Biochemist: A tryptophan on a β-strand marks this site on the target, an N-acetyltransferase domain-containing protein from the Bacteroidota/Chlorobiota group.

Target: MENNYKVTNNETNQRFEIAIENEIAYLEYRWYKGDLALMHTLVPTEFKRRGIASSLVKFALEYAKEKQLKIIVYCPFVGKYLKNHTEYSFLIDREYTG

Starting nanobody: QVQLQESGGGTVQPGGSLKLSCSAAPELTSRNYPLGWFRQAPGQEREFVAGILWRVGSTYYADSVKGRFTISRDNAMNAVYLQMNSVKAEDTAVYYCAAAHFGDYATGRFDDIYWGQGTQVTVSS

This is the structural model for those sequences.
Amino acid sequence: MENNYKVTNNETNQRFEIAIENEIAYLEYRWYKGDLALMHTLVPTEFKRRGIASSLVKFALEYAKEKQLKIIVYCPFVGKYLKNHTEYSFLIDREYTG
Amino acid sequence: QVQLQESGGGTVQPGGSLKLSCSAAPELTSRNYPLGWFRQAPGQEREFVAGILWRVGSTYYADSVKGRFTISRDNAMNAVYLQMNSVKAEDTAVYYCAAAHFGDYATGRFDDIYWGQGTQVTVSS
Repeated sequence: MENNYKVTNNETNQRFEIAIENEIAYLEYRWYKGDLALMHTLVPTEFKRRGIASSLVKFALEYAKEKQLKIIVYCPFVGKYLKNHTEYSFLIDREYTG
Repeated sequence: QVQLQESGGGTVQPGGSLKLSCSAAPELTSRNYPLGWFRQAPGQEREFVAGILWRVGSTYYADSVKGRFTISRDNAMNAVYLQMNSVKAEDTAVYYCAAAHFGDYATGRFDDIYWGQGTQVTVSS
């Protein structure tokens, strides 16, 4: 189910965010070796299974594409998303060695 | 192997202005590395002053310098600048240009920091 959630980039807290009612769902990121490291996705329990996490991930991947960044995938949900959206696989930094 | 070279330090009167420059190695300016300035006063630990994300251009400031200092970059010169205005005695320090492999501006944590040699700024009446 696709939804038109408005995703914002909270650069102060390094999170892509969706505000829904009085809650915030987010995808945390950090900068590592010049890459966008996608760390953790949180969707409040009452708002799960509405496509919110997928919307956050899609926004993050499109952001990386637009800014010509590579990504490092720490978040399991991002990894799962990429298995079904291989058009974004080129963003993965294959030379990262943690 | 990452090379950062500061310049522009010196003596300035309180309320005055000074501009610091940092020449950054090309591998830093080809990716979105956190670059910026730290400072260290005698007997103190190094503290964050200002940072910039090279490719995306986002800037960050310590509360103590907000409104007085401005960080900027010049893509053609591979340079980062710190414009220091309305300087105070407490701004006296060695200023270090820095680049970090890991940056977390939400918590202020930076790891694997590469440092320049430092440039002295002295604010004296």

How do they meet?

Structural biologist: Every structure and outcome here is computed, not measured. Numbering each chain sequentially, the tryptophan is target W31. The nanobody's CDR1 and CDR2 touch it, while CDR3 runs along the target from R30 to K33.

Biochemist: What does the first step, R31S+N32A in CDR1, do?

Structural biologist: Predicted affinity is lower. R31 formed salt bridges with target D35 and D93, and N32 lay against target W31 and L69. Smaller, neutral side chains probably supply neither the charge nor the fit, and no reliable pose emerges.

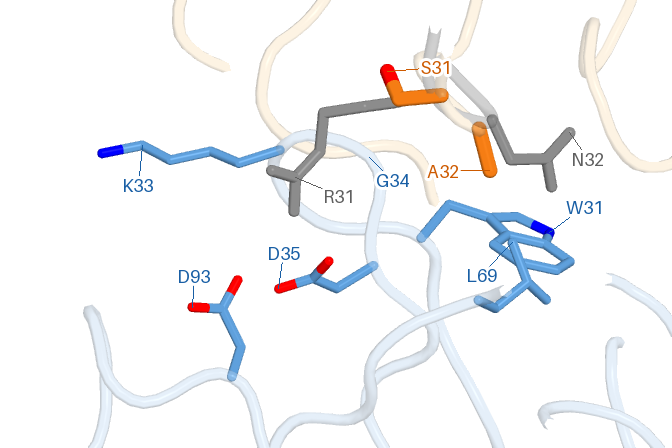
R31S+N32A near target W31, D35, L69 and D93, with old side chains gray, new ones orange and target residues blue. In every panel, a dashed line is a polar contact in that particular model; some don't hold up in repeat predictions, and the text doesn't count them.

Biochemist: And N32S+Y60N?

Structural biologist: The calculation strongly disfavors it. Besides shrinking position 32, it removes the CDR2 tyrosine that hydrogen-bonded to target E11's backbone. The binding mode becomes uncertain, and either substitution could be responsible.

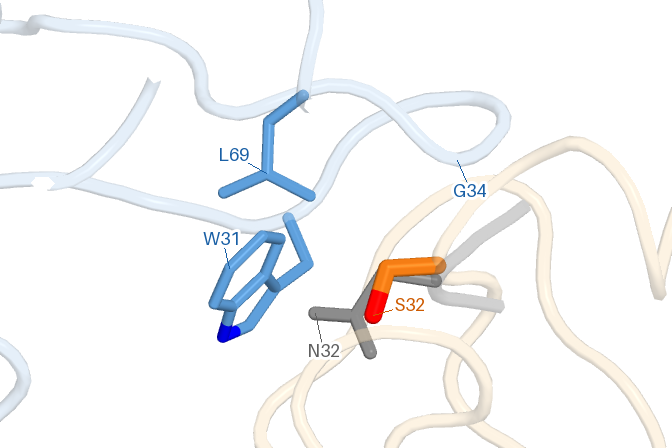
N32S beside target W31, G34 and L69.

Biochemist: What about Y33N+D104E?

Structural biologist: Predicted affinity is much lower. Y33 covered target K33 and G34, and D104 in CDR3 paired with target R30. Glutamate keeps the charge, so its extra length or the missing ring may explain the unsettled pose.

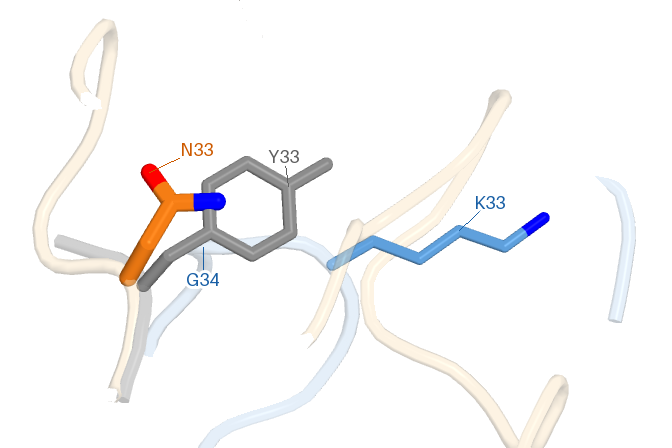
Y33N, laid onto the incumbent's pose, by target K33 and G34.

Biochemist: N32L+F102I?

Structural biologist: Strongly disfavored by the calculation. Leucine replaces a polar amide beside target W31, and isoleucine replaces a ring resting on target R30 and Y32. Hydrophobicity alone seems insufficient, as no dependable complex results.

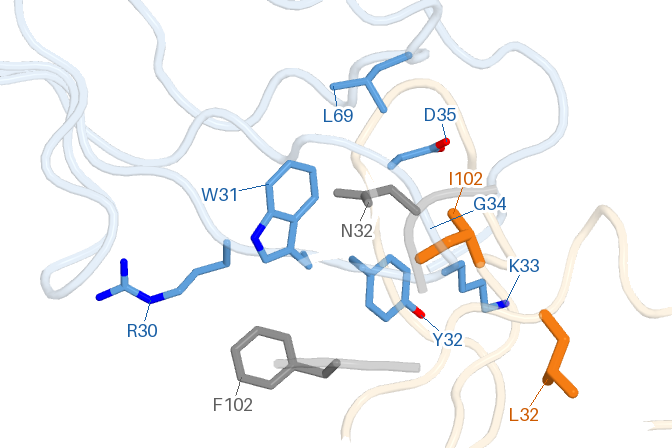
N32L+F102I, laid onto the incumbent's pose, near target R30, W31, Y32 and L69.

Biochemist: How does H101F+T107R fare in CDR3?

Structural biologist: It has lower predicted affinity. H101 lay against target K33, sharing a backbone hydrogen bond, while T107 had no lasting contact. Phenylalanine could keep that bond in principle, but the docking is too doubtful to tell.

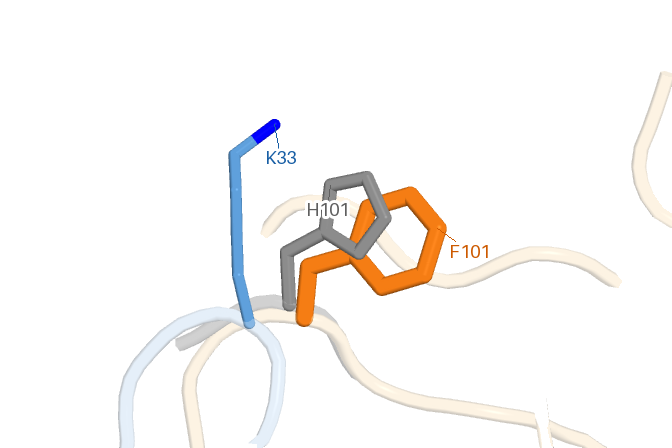
H101F next to target K33.

Biochemist: And Y33F+H101F?

Structural biologist: The calculation disfavors it. Both original rings touched target K33, and both replacements lack polar atoms. That may suit a lysine poorly, though there is no trustworthy pose to check.

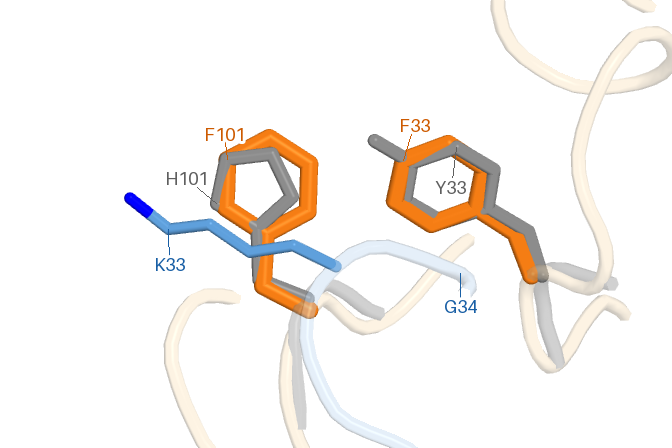
Y33F+H101F by target K33 and G34.

Biochemist: H101L+Y105P?

Structural biologist: Predicted affinity is lower. The histidine beside target K33 goes, and proline constrains a backbone that hydrogen-bonded to target Q14. Either might account for the nanobody's uncertain placement.

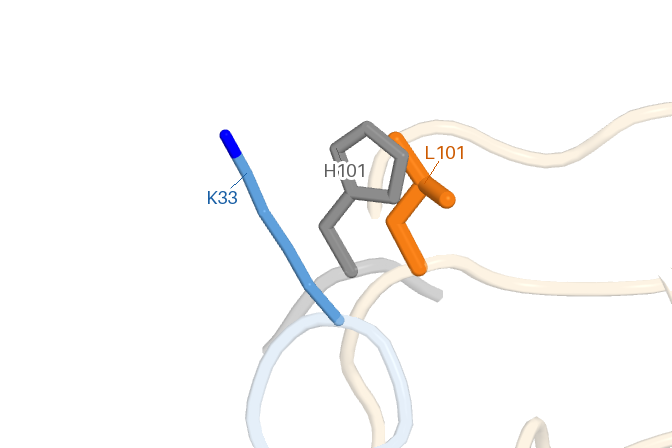
H101L beside target K33.

Biochemist: What of H101F+F102P?

Structural biologist: Predicted affinity is far lower, with no convincing pose. Proline removes the ring against target R30 and Y32, and may distort the neighboring backbone bond to target K33.

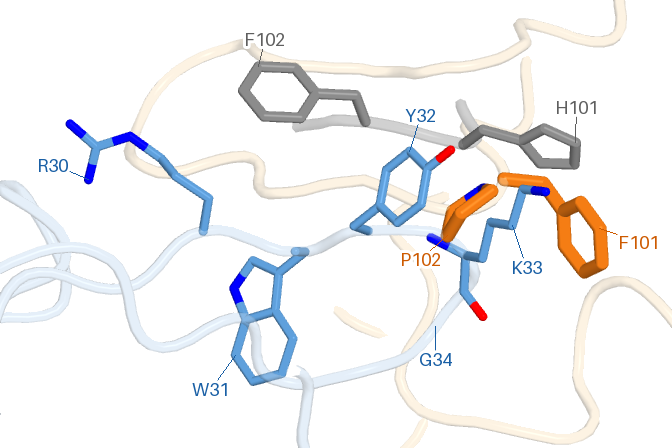
H101F+F102P, laid onto the incumbent's pose, along target R30 to G34.

Biochemist: G103F+Y105P?

Structural biologist: Predicted affinity is essentially unchanged, so the incumbent stays. G103's backbone hydrogen-bonded to target Q14 and W31, which F103 only grazes. P105 rests against Q14 instead of bonding to it. Nanobody P34, Y60 and F102 each lose a contact, while V56 reaches target W31, so new packing may offset the losses.

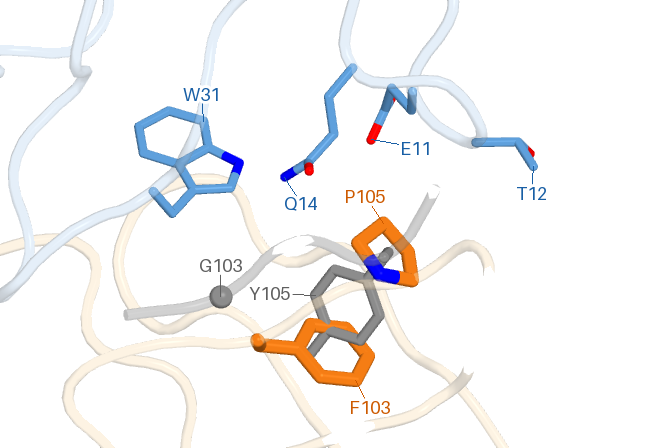
G103F+Y105P near target E11, Q14 and W31.

Biochemist: Back in CDR1, R31L+N32D?

Structural biologist: That is disfavored by the calculation, and the pose is unresolved. Leucine cannot form R31's salt bridges to target D35 and D93, and aspartate adds negative charge near that acidic patch, plausibly compounding the loss.

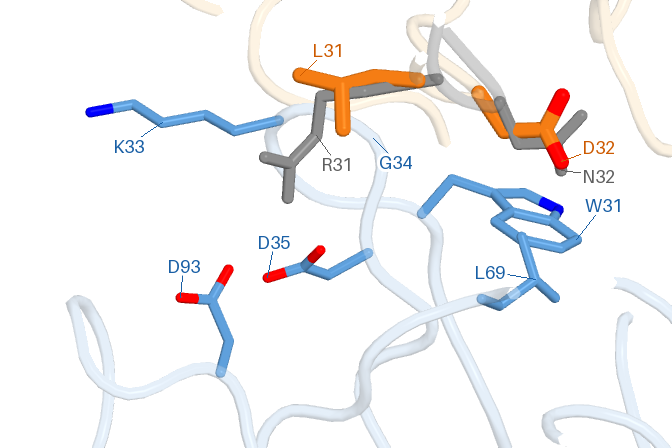
R31L+N32D near target W31, D35, L69 and D93.

Biochemist: Y33G+Y105R?

Structural biologist: Much lower predicted affinity. Glycine strips away the ring over target K33 and G34, while arginine puts a charge where the backbone bonded to target Q14. Lacking a credible pose, I cannot separate their effects.

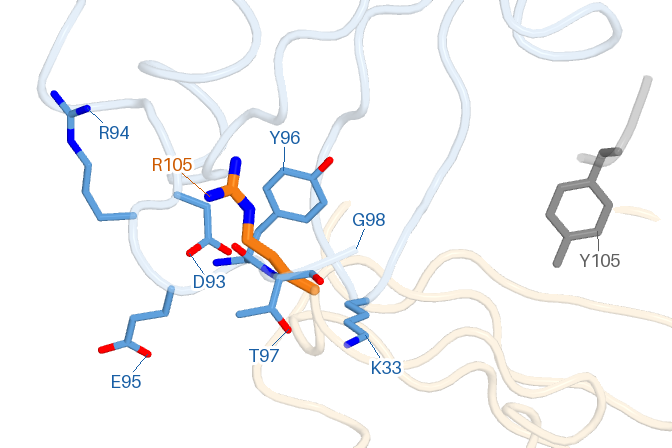
Y105R, laid onto the incumbent's pose, with target K33 and D93 to G98.

Biochemist: And F102W+D104W?

Structural biologist: The calculation strongly disfavors the pair. Both positions touched target R30, D104 through a salt bridge. The indoles remove that charge and may crowd the strand, and the complex is poorly defined.

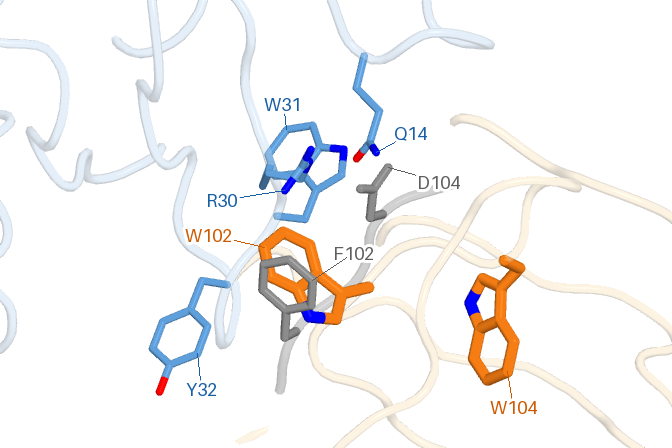
F102W+D104W by target Q14, R30, W31 and Y32.

Biochemist: What happens with R31K+F102S?

Structural biologist: Predicted affinity is higher, making this the incumbent. K31 keeps the salt bridges to target D35 and D93, though not arginine's hydrogen bond to the target K33 backbone. S102 only brushes the strand that F102 leaned on. Nanobody P34, Y60 and H101 lose contacts, but V56 gains target W31 and Y63. A smaller residue at 102 may let the nanobody resettle, although neither substitution is tested alone.

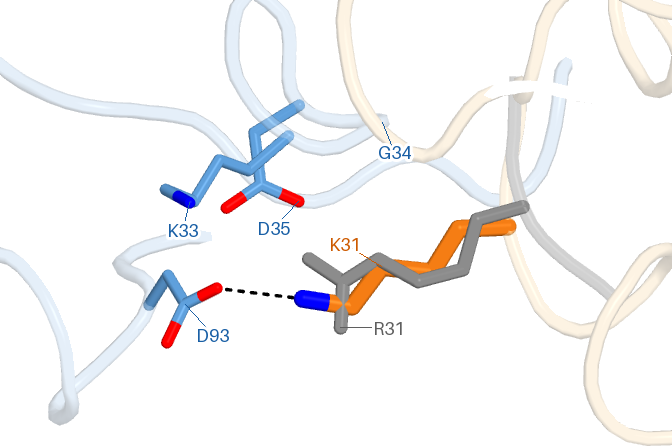
R31K beside target K33, G34, D35 and D93.

Biochemist: On that background, N32L+H101Y?

Structural biologist: Predicted affinity falls far below the incumbent's, and the pose is unreliable. H101 now hardly meets the target, whereas N32 still touches target W31 and L69 and shares a backbone bond with G34. That suggests N32L, without proving it.

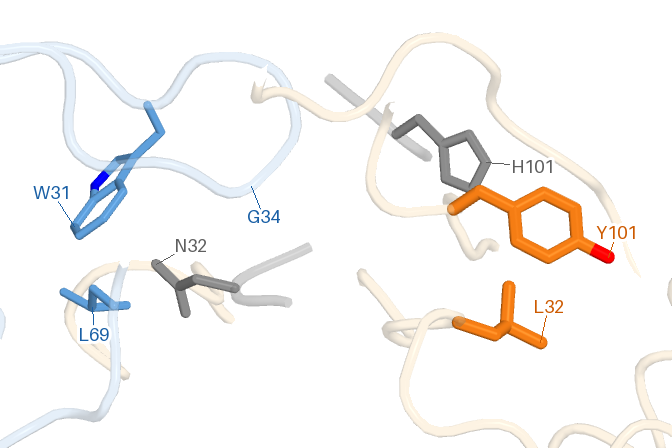
N32L+H101Y, laid onto the incumbent's pose, near target W31, G34 and L69.

Biochemist: N32D+H101K?

Structural biologist: This is strongly disfavored by the calculation. Aspartate has asparagine's shape but brings charge against target W31 and L69, and lysine could repel target K33. Both are inferences, since no clear binding mode appears.

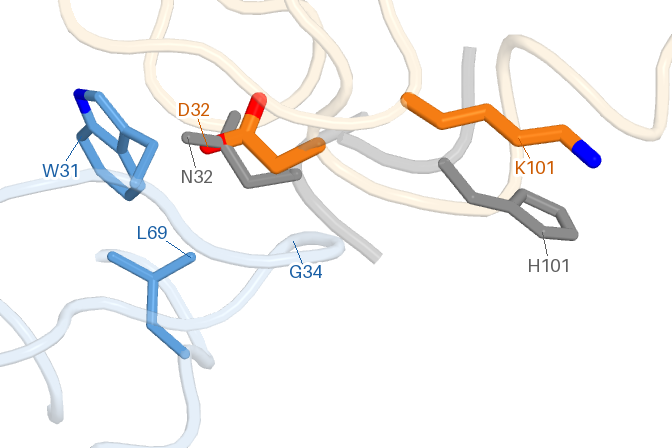
N32D+H101K near target W31, G34 and L69.

Biochemist: L53D+G103D?

Structural biologist: Predicted affinity is much lower. L53 in CDR2 lay against target W31, and G103 skimmed it. Carboxylates are probably costly to bury beside an indole, and the model finds no secure placement.

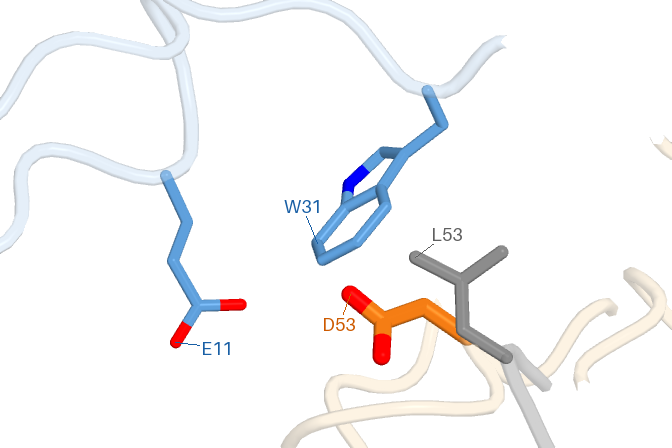
L53D, laid onto the incumbent's pose, by target E11 and W31.

Biochemist: How about R55K+S102D?

Structural biologist: The calculation strongly favors it, and it becomes the incumbent. In CDR2, K55 gives up arginine's hydrogen bond to target Q68 but stays against L69. Unlike the loosely placed serine, D102 lies against target K33 and hydrogen-bonds to its backbone. D104 gains a hydrogen bond to target Q14, which A106 now touches too. Firmer CDR3 anchoring is a plausible cause, but K55 may contribute.

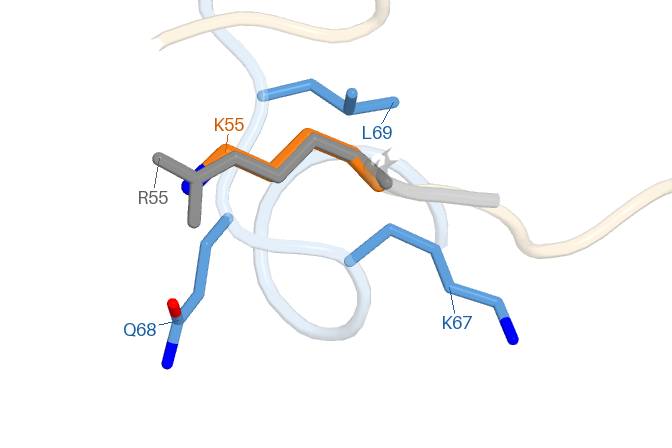
R55K beside target K67, Q68 and L69.

Biochemist: And D102G+D104E from there?

Structural biologist: Predicted affinity is far lower. D102 held target K33 and D104 held target Q14, but neither replacement keeps a stable contact. Glycine has no side chain to offer, and glutamate may be too long.

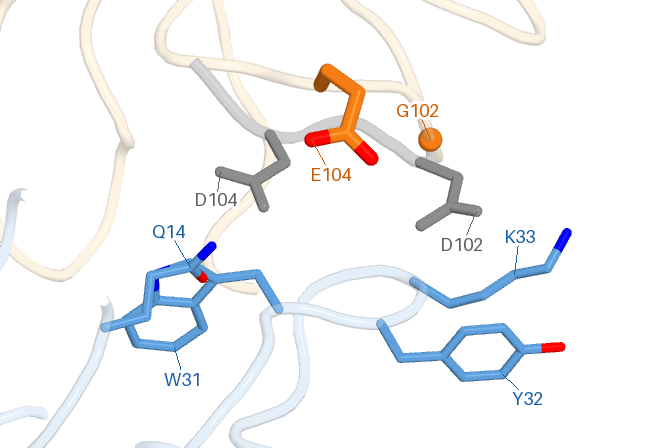
D102G+D104E near target Q14, W31, Y32 and K33.

Biochemist: Y33S+G103Y?

Structural biologist: The calculation strongly disfavors it, leaving the pose in doubt. Serine cannot cover target K33 and G34 as Y33 did, and tyrosine adds bulk near target W31. Phenylalanine at 103 was tolerated in an earlier pairing, so I suspect the loss of Y33 more.

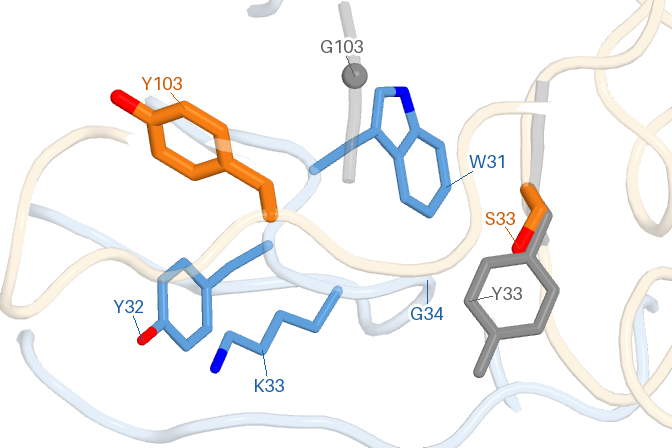
Y33S+G103Y, laid onto the incumbent's pose, along target W31 to G34.

Biochemist: Which design comes out best?

Structural biologist: The one carrying R31K+R55K+F102D. Its predicted affinity is far higher than the start's, and its interface is modelled with confidence.

Final nanobody: QVQLQESGGGTVQPGGSLKLSCSAAPELTSKNYPLGWFRQAPGQEREFVAGILWKVGSTYYADSVKGRFTISRDNAMNAVYLQMNSVKAEDTAVYYCAAAHDGDYATGRFDDIYWGQGTQVTVSS

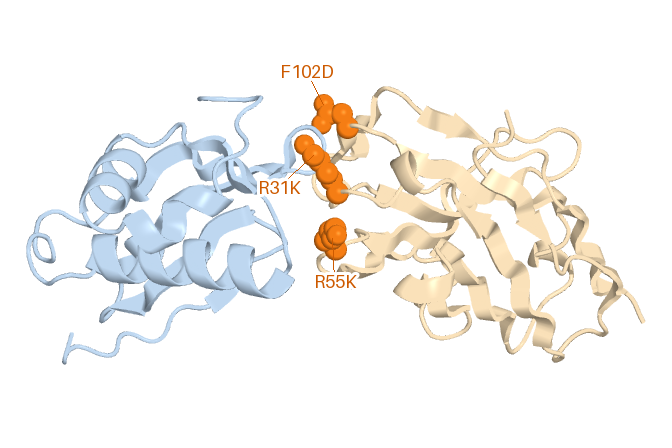
The whole final complex, with the target pale blue, the nanobody pale orange and side chains that differ from the start as orange spheres.

Biochemist: So what does this target want from a binder?

Structural biologist: In CDR1, the predictions favor a positive charge at 31 for target D35 and D93, asparagine at 32 against target W31 and L69, and tyrosine at 33 over target K33 and G34. In CDR2, they favor hydrophobic L53 and V56 around target W31, with K55 against target L69 and S58 hydrogen-bonding to target E11. In CDR3, they favor short acidic side chains, D102 for the backbone of target K33 and D104 for target Q14.

They disfavor designs that remove the charge at 31, replace N32 or Y33, put carboxylates at 53 and 103, or enlarge D104. Since the substitutions all came in pairs, each single-position preference remains an inference.